The target is a DUF1036 domain-containing protein from Cyanobacteriota. Its binding site consists of strands and loops toward the C-terminus, together with a partly helical N-terminal segment.

The target sequence is: MKKSLLKKSCNNYSFAKLASILTLTSTLQLIGFALPAQLTAYAAERNGPVKLCNGDVREETVTAAIMYYSFEKNGWIAQGWYNIAPGKCAYVLSYRGGMFVYGKTPNTVYSGSGSTGFCGPISAGFYGYQKTTCNSNEKFYRGIEIAVPSNGGGFRFTFGNPSKVRDDF

The starting design is an 87-residue minibinder: MSENEKIRIRLSLSKNDDGTYAVEIRLTKRKEVKVVYAALMPDKPPEGASLLEVSFGDLGDYDEIVVDYIFSDEEHAKKFLRELLGL

Here is the predicted structure of the unmutated complex.
């Protein structure tokens, strides 16, 4: 009974292809790479803790949002805002699989380079299904795509420099 | 990064102050380059990895994502690095 597992990213990744890409620097798209089966034998999938940490080099508060798949809600959920003080971390959920992270400070935007994102208010807290057509009080926040491992281990995402993070969970 | 270089990937192995080992994938790219960062974060990380750490930094004209696989022992870390390098 693993309520959250069936929407994990199905992208296959191969670390051997990473070595090939290092010698062919003109290749700009890293998709479909998977470890060989003998290197990635997997046990049962498990959720693990996800933390967002503020390593902002200007030591400004990071205001963060996430988008993740919820089996309980049967869809992608976007939520914010997490206000993370310099050097601190925030636990955001127990999860596995693909998710998206966005953050901002007065001087820095931590956003993805792809087209995937979600609508949300500029400053008010929010929780709801992903929207990509924003109303006049919303902005489209482009998320950094990450993959939370399904082995139940810890996952930490840091905005900026991890050496500036002083919070232990 | 040179002006002609649009994306760079570097691999390293280091020992942390707490005695753990990090195998690090550091991807630096020009902002206009599109990368699926999740490709650096396999759904099933290598055996012996106890924590996955990811950071994202803004370096002006470049973005940098750093993925660290944290191991409690050096042998698993070295094995993983060799597999990444195709050795």
């Amino acid at each position: 009974m693993k309520k959250s597992l069936l929407k994990k990213s199905c992208n296959n990744y191969s670390f051997a292809k990473l070595a090939s890409i290092l010698t062919l620097t003109s290749t700009l798209q890293l998709i479909g790479f998977a470890l060989p089966a003998q290197l990635t034998a997997y046990a049962a999938e498990r959720n693990g803790p996800v933390k967002l940490c503020n390593g902002d080099v200007r030591e400004e508060t990071v205001t963060a949002a996430i988008m993740y798949y919820s089996f309980e809600k049967n869809g992608w959920i976007a939520q914010g805002w997490y206000n993370i003080a310099p050097g601190k971390c925030a636990y955001v959920l127990s999860y596995r699989g693909g998710m998206f992270v966005y953050g901002k400070t007065p001087n820095t935007v931590y956003s993805g380079s792809g087209s995937t994102g979600f609508c949300g208010p500029i400053s008010a807290g929010f929780y709801g299904y992903q929207k990509t057509t924003c109303n006049s009080n919303e902005k489209f926040y482009r998320g950094i795509e990450i993959a939370v491992p399904s082995n139940g281990g810890g996952f930490r995402f840091t905005f900026g420099n991890p050496s500036k993070v002083r919070d232990d969970f | 990064m040179s002006e002609n270089e649009k994306i760079r990937i570097r691999l390293s192995l280091s020992k942390n102050d707490d005695g753990t080992y990090a195998v690090e994938i550091r991807l630096t790219k020009r902002k206009e380059v599109k990368v699926v960062y999740a490709a650096l974060m396999p759904d099933k990380p290598p055996e012996g990895a106890s924590l996955l750490e990811v950071s994202f930094g803004d370096l002006g004209d470049y973005d940098e994502i750093v993925v660290d696989y944290i191991f409690s022992d050096e042998e698993h870390a070295k094995k993983f690095l060799r597999e990444l390098l195709g050795l």

Structures and outcomes alike are computed, so they are plausible estimates and not measurements. Each trial makes one swap in the binder and is compared with the best design so far, called the reference.

Trial 1 makes the swap p.Tyr37Asn in a binder loop, where tyrosine rests against target Ile144. Predicted binding is far weaker. The variant cannot be placed reliably on the target, so its contacts are unknown, but a small polar amide is probably a poor substitute for a ring against isoleucine.

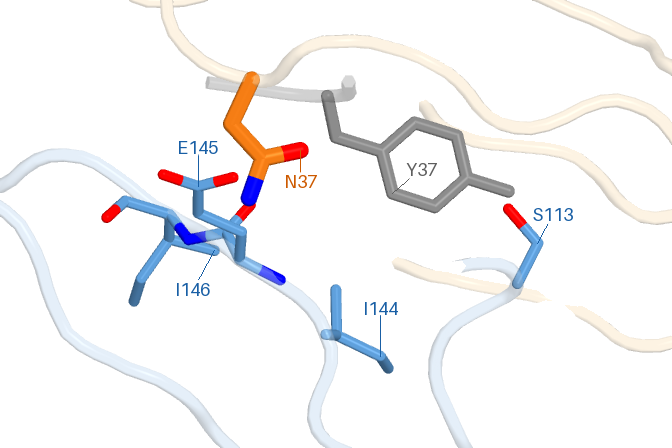
The swap p.Tyr37Asn, laid onto the reference pose, is shown with target Ser113, Ile144, Glu145 and Ile146 (old side chain gray, new one orange, target blue). These views use one predicted model apiece and draw its polar contacts as dashes; the discussion ignores those that don't recur across predictions.

Trial 2, p.Leu40Phe, alters a loop leucine that has no consistent contact with the target. The variant is inferior by the score. Its pose is uncertain and offers no explanation, although a rigid ring may be harder to accommodate here than leucine.

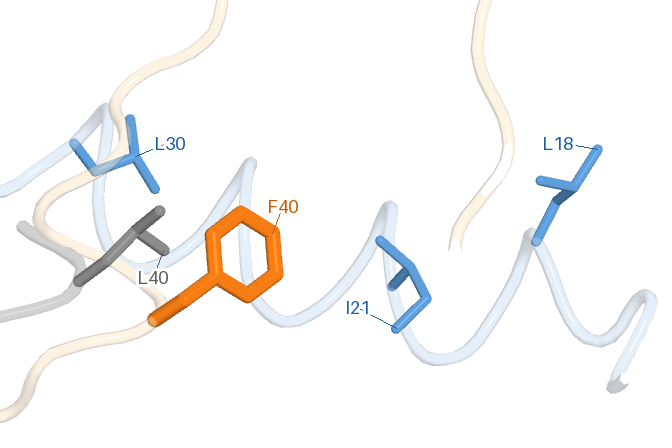
The swap p.Leu40Phe appears with target Leu18, Ile21 and Leu30.

In trial 3, p.Tyr37Phe removes only the hydroxyl from the tyrosine that meets target Ile144. It comes out far behind in the prediction, and again no dependable pose emerges. Since neither asparagine nor phenylalanine can stand in, the position seems to need both ring and hydroxyl, though no partner for the hydroxyl is evident.

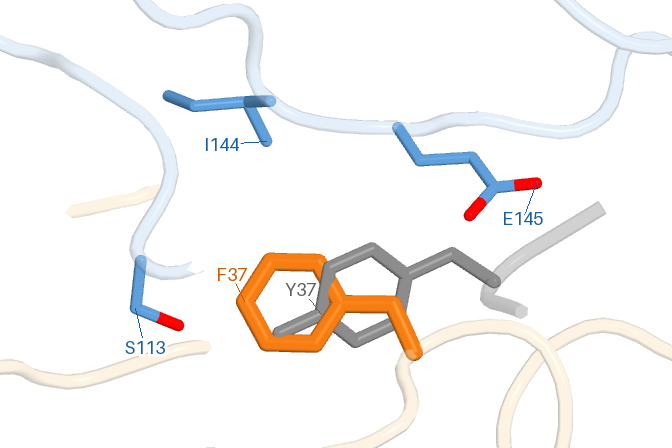
Target Ser113, Ile144 and Glu145 are drawn around p.Tyr37Phe.

Trial 4 introduces p.Gly57Arg in the binder's third strand, which pairs with a target strand; the glycine only grazes target Gly160. Predicted binding is stronger, and the variant becomes the reference. The pose adjusts, and arginine lies against target Gly160 and Asn161. A long side chain probably covers loop surface that glycine cannot reach.

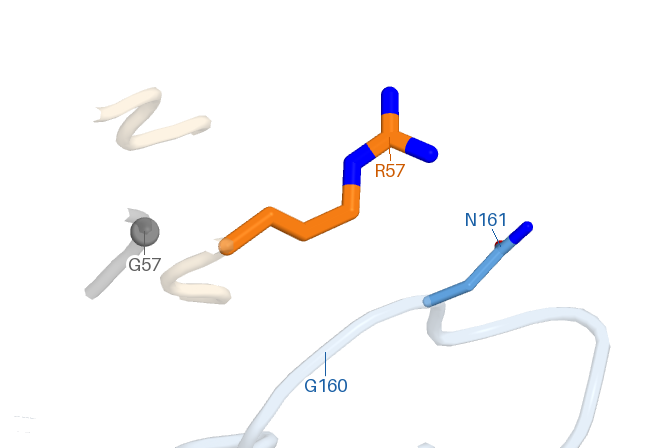
The swap p.Gly57Arg is shown with target Gly160 and Asn161.

Trial 5, p.Phe56Met, replaces a ring that sits among target Tyr110, Ile144 and Phe157 while its backbone hydrogen-bonds to target Thr158 and Gly160. The swap is predicted to be very harmful. Methionine keeps the backbone bonds but, of the three packing partners, only Ile144. The binder also moves, parting its Ile9 from target Leu18 and its Ala38 from target Ile146. A flexible chain apparently cannot fill this aromatic pocket as a flat ring does.

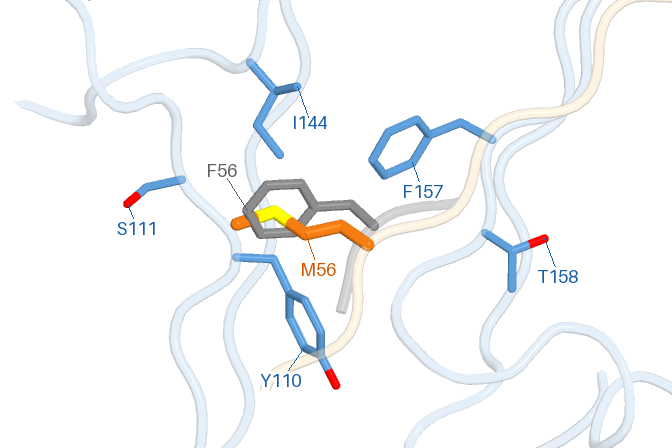
The view of p.Phe56Met includes target Tyr110, Ile144 and Phe157.

In trial 6, p.Glu53Lys reverses the charge of a third-strand glutamate that lies against target Arg156 and forms a salt bridge with it. The result is far inferior by the score. No trustworthy pose is obtained, but the likely cause is that attraction to the arginine turns into repulsion in the middle of the paired strand.

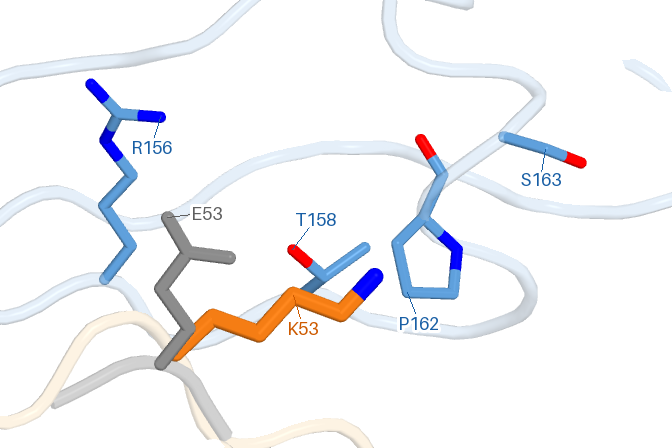
Laid onto the reference pose, p.Glu53Lys is shown with target Arg156, Thr158, Pro162 and Ser163.

Trial 7 applies p.Asp68Trp to the fourth strand, where aspartate makes slight contact with target Lys2. Predicted binding is much weaker. In an altered pose, tryptophan meets target Pro162, and binder Leu51 and Ile70 reach target Met1, while binder Ile9 leaves target Leu18 and binder Arg57 leaves target Asn161. The bulky ring may force a poorer fit, and losing a negative charge near lysine may add to the cost.

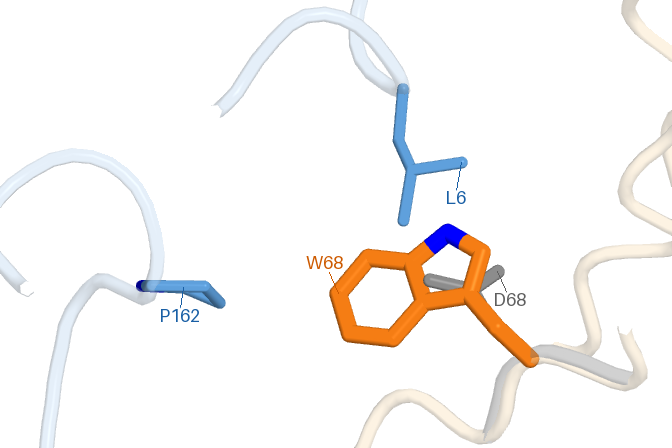
The swap p.Asp68Trp appears with target Leu6 and Pro162, with the reference binder laid onto the new pose.

Trial 8, p.Val33His, changes a loop valine that just brushes target Ser113. This variant comes out behind in the prediction. Histidine is no more engaged with that serine, and the repositioned binder gains a salt bridge from its Glu24 to target Lys3. These contacts do not account for the decline.

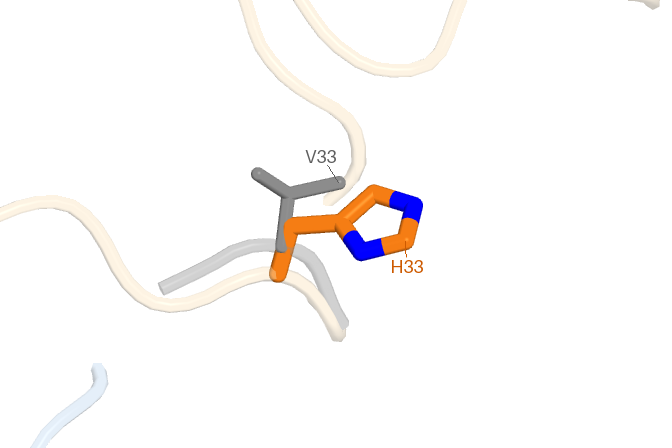
The swap p.Val33His is shown with the reference binder laid onto the new pose and no target residue near enough to draw.

In trial 9, p.Ala39Ile enlarges a loop alanine in marginal contact with target Leu22. The swap is predicted to be harmful. Isoleucine reaches target Phe33, but the pose changes and binder Ile9 loses target Leu18. The added bulk may displace the target's helical segment, trading an established contact for a less useful one.

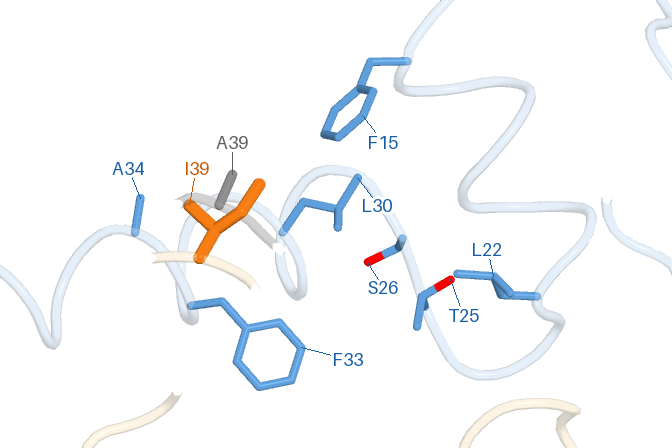
The view of p.Ala39Ile includes target Phe15, Leu22, Leu30 and Phe33.

Trial 10 makes p.Leu51Arg in the third strand, where leucine lies against target Gly154. The variant is superior by the score and becomes the reference, carrying Arg57 with it. Arginine retains that contact and adds target Phe169. As the binder resettles, its Met41 meets target Phe155 and its Ala49 backbone hydrogen-bonds to target Asn151. Longer reach probably helps, perhaps along with the attraction between a positive group and an aromatic ring.

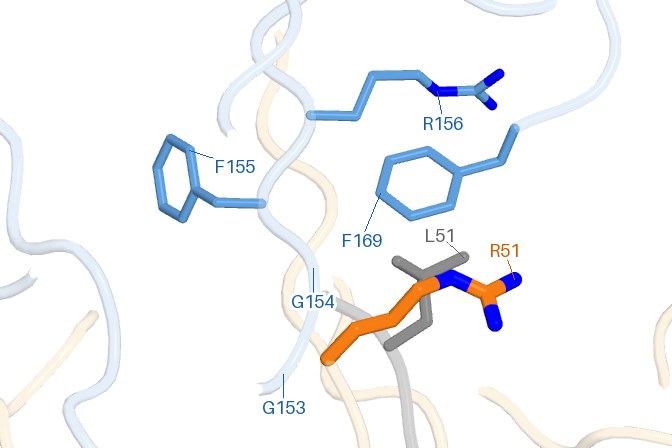
The view of p.Leu51Arg includes target Gly154, Phe155, Arg156 and Phe169.

Trial 11, p.Phe56Tyr, adds a hydroxyl to the ring held by target Tyr110, Ile144 and Phe157. Predicted binding is weaker. Tyrosine keeps all three partners and its backbone bonds, but the backbone bond between binder Ala38 and target Glu145 disappears. Taken with the methionine result, this suggests a pocket that prefers a ring without a polar tip.

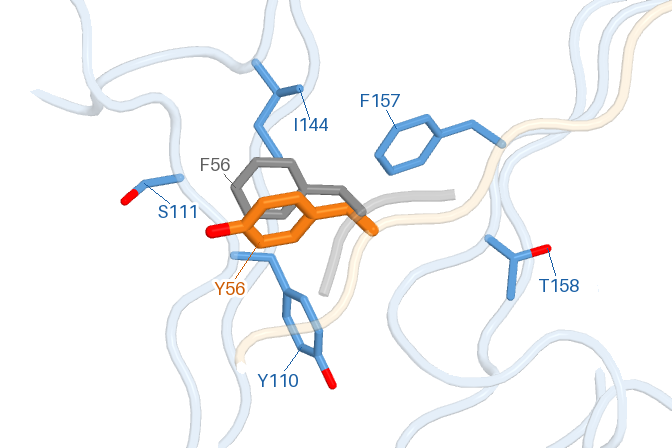
The swap p.Phe56Tyr is shown with target Tyr110, Ser111, Ile144, Phe157 and Thr158.

In trial 12, p.Leu87Ala trims the binder's last residue, which has no lasting target contact. The swap is predicted to be harmless but brings no clear gain, so the reference stands. The pose moves, yet alanine likewise finds no regular partner, as might be expected of a free chain end.

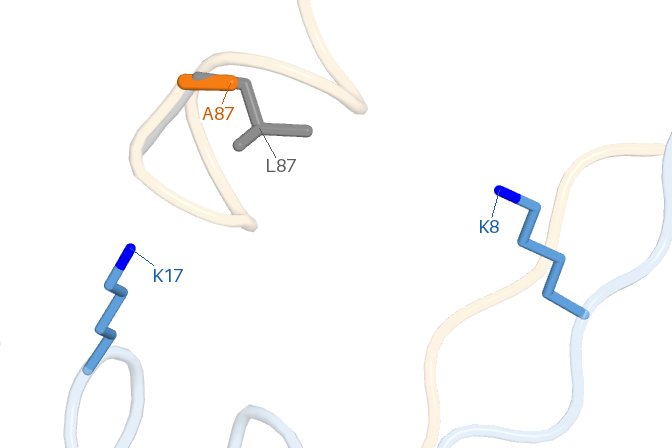
Target Lys8 and Lys17 are drawn with p.Leu87Ala.

Trial 13, p.Arg57Gln, removes the charge from the residue lying on target Gly160 and Asn161. The two designs come out about level in the prediction, and arginine stays. Glutamine still covers target Gly160, and in the changed pose the binder's Val35 backbone hydrogen-bonds to target Ser113. Positive charge and the Asn161 contact thus appear dispensable.

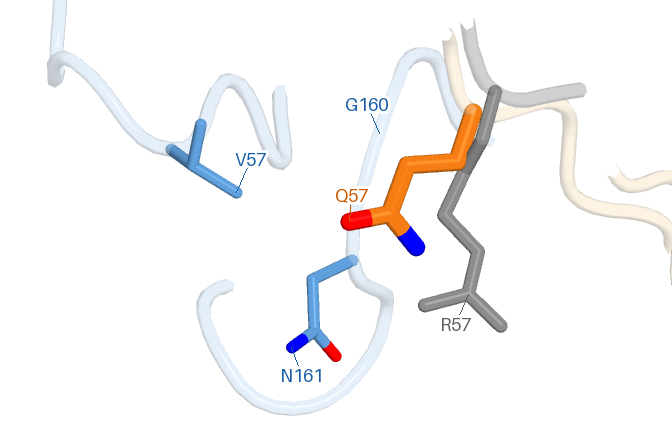
The swap p.Arg57Gln appears with target Val57, Gly160 and Asn161.

Trial 14 applies p.Pro42Gly to a loop proline with no persistent target partner. Predicted binding is essentially unchanged, and the swap is not kept. Glycine skims target Ala147, while a shift in pose costs binder Asp43 its backbone pairing with target Ser150 and binder Leu52 its contact with target Pro149. Why these losses matter so little is unclear.

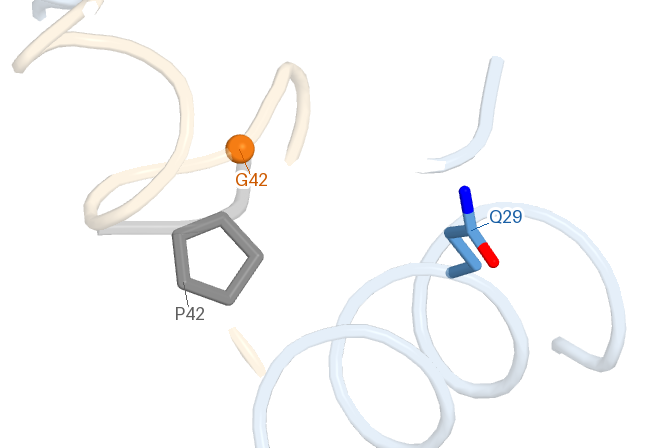
The swap p.Pro42Gly is shown with target Gln29.

In trial 15, p.Arg57Thr puts a short, branched residue in place of the arginine against target Gly160 and Asn161. The variant is inferior by the score. With the binder repositioned, threonine hydrogen-bonds to the backbone of target Gly160 instead of packing there. Arginine and glutamine rank alike, while glycine and threonine each trail arginine, so length seems to be the useful property.

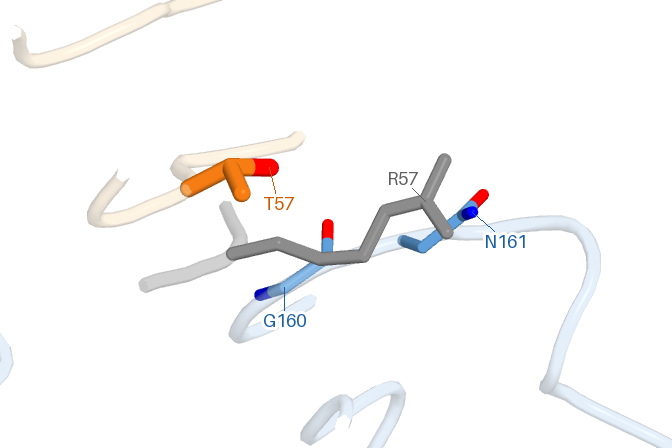
Target Gly160 and Asn161 are drawn with p.Arg57Thr.

Trial 16, p.Leu87Gln, exchanges the unengaged terminal leucine for a polar residue. The swap is predicted to be neutral, and leucine is retained. Although the pose varies, glutamine forms no stable contact either, which supports the view that this side chain contributes little to the interface.

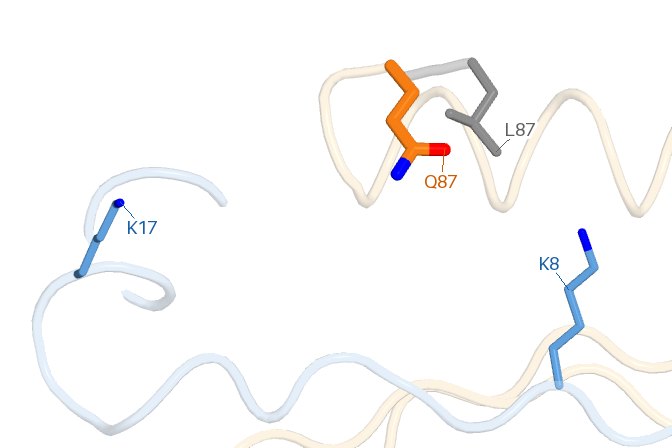
The swap p.Leu87Gln appears with target Lys8 and Lys17.

Trial 17 introduces p.Pro45Met in a loop, where proline rests on target Pro149 and Asn151. It comes out ahead in the prediction and becomes the reference. Methionine keeps both contacts and adds a backbone-to-backbone hydrogen bond with target Ser150. Binder Pro42 now meets target Pro149 and binder Ser50 pairs with the backbone of target Gly153, while the bond from binder Ala49 to target Asn151 is lost. Proline has no amide hydrogen and restricts the chain, so the gain may owe more to a freed backbone than to methionine itself.

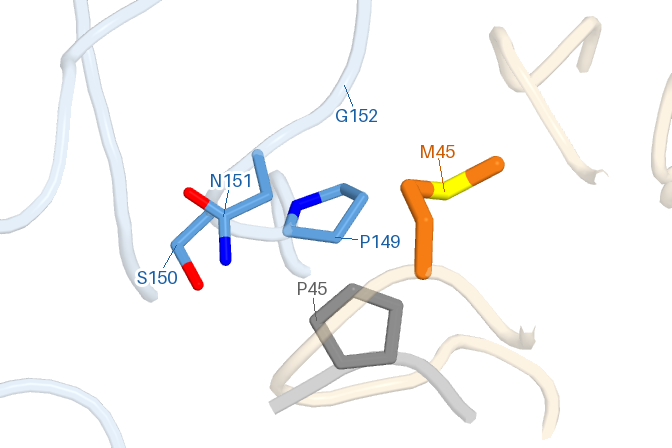
The swap p.Pro45Met is shown with target Pro149, Ser150, Asn151 and Gly152.

The best design overall combines p.Gly57Arg, p.Leu51Arg and p.Pro45Met. It is far superior to the start by the score, and its interface is predicted with confidence.

Its sequence is: MSENEKIRIRLSLSKNDDGTYAVEIRLTKRKEVKVVYAALMPDKMPEGASRLEVSFRDLGDYDEIVVDYIFSDEEHAKKFLRELLGL

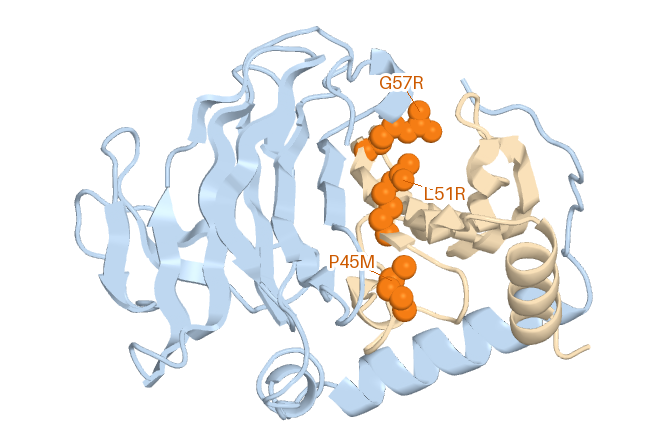
The final complex is shown with the target in pale blue, the binder in pale orange and the side chains that differ from the start as orange spheres.

For this target, the predictions favor a binder strand, here residues 50 to 57, that pairs with the backbone of target Gly153 to Gly160. They prefer phenylalanine at binder position 56 for the pocket of target Tyr110, Ile144 and Phe157, and glutamate at 53 opposite target Arg156. Long side chains suit the strand's ends: arginine at 51 toward target Phe169, and arginine or glutamine at 57 over target Gly160. In the preceding binder loop, they favor tyrosine at 37 against target Ile144 and, at 45, a residue such as methionine whose backbone can bond to target Ser150.

The modelled interface also places binder Leu52 and Val54 on target Phe155, binder Ile9 and Leu11 on target Leu18, and binder Glu24 and Asp68 in salt bridges with target Lys2, although of these binder residues only Asp68 is varied. Binder positions 42 and 87 tolerate the swaps tried. The predictions disfavor lysine at binder position 53, methionine or tyrosine at 56, threonine or glycine at 57, loss of tyrosine at 37, and the bulkier residues tried at 33, 39, 40 and 68.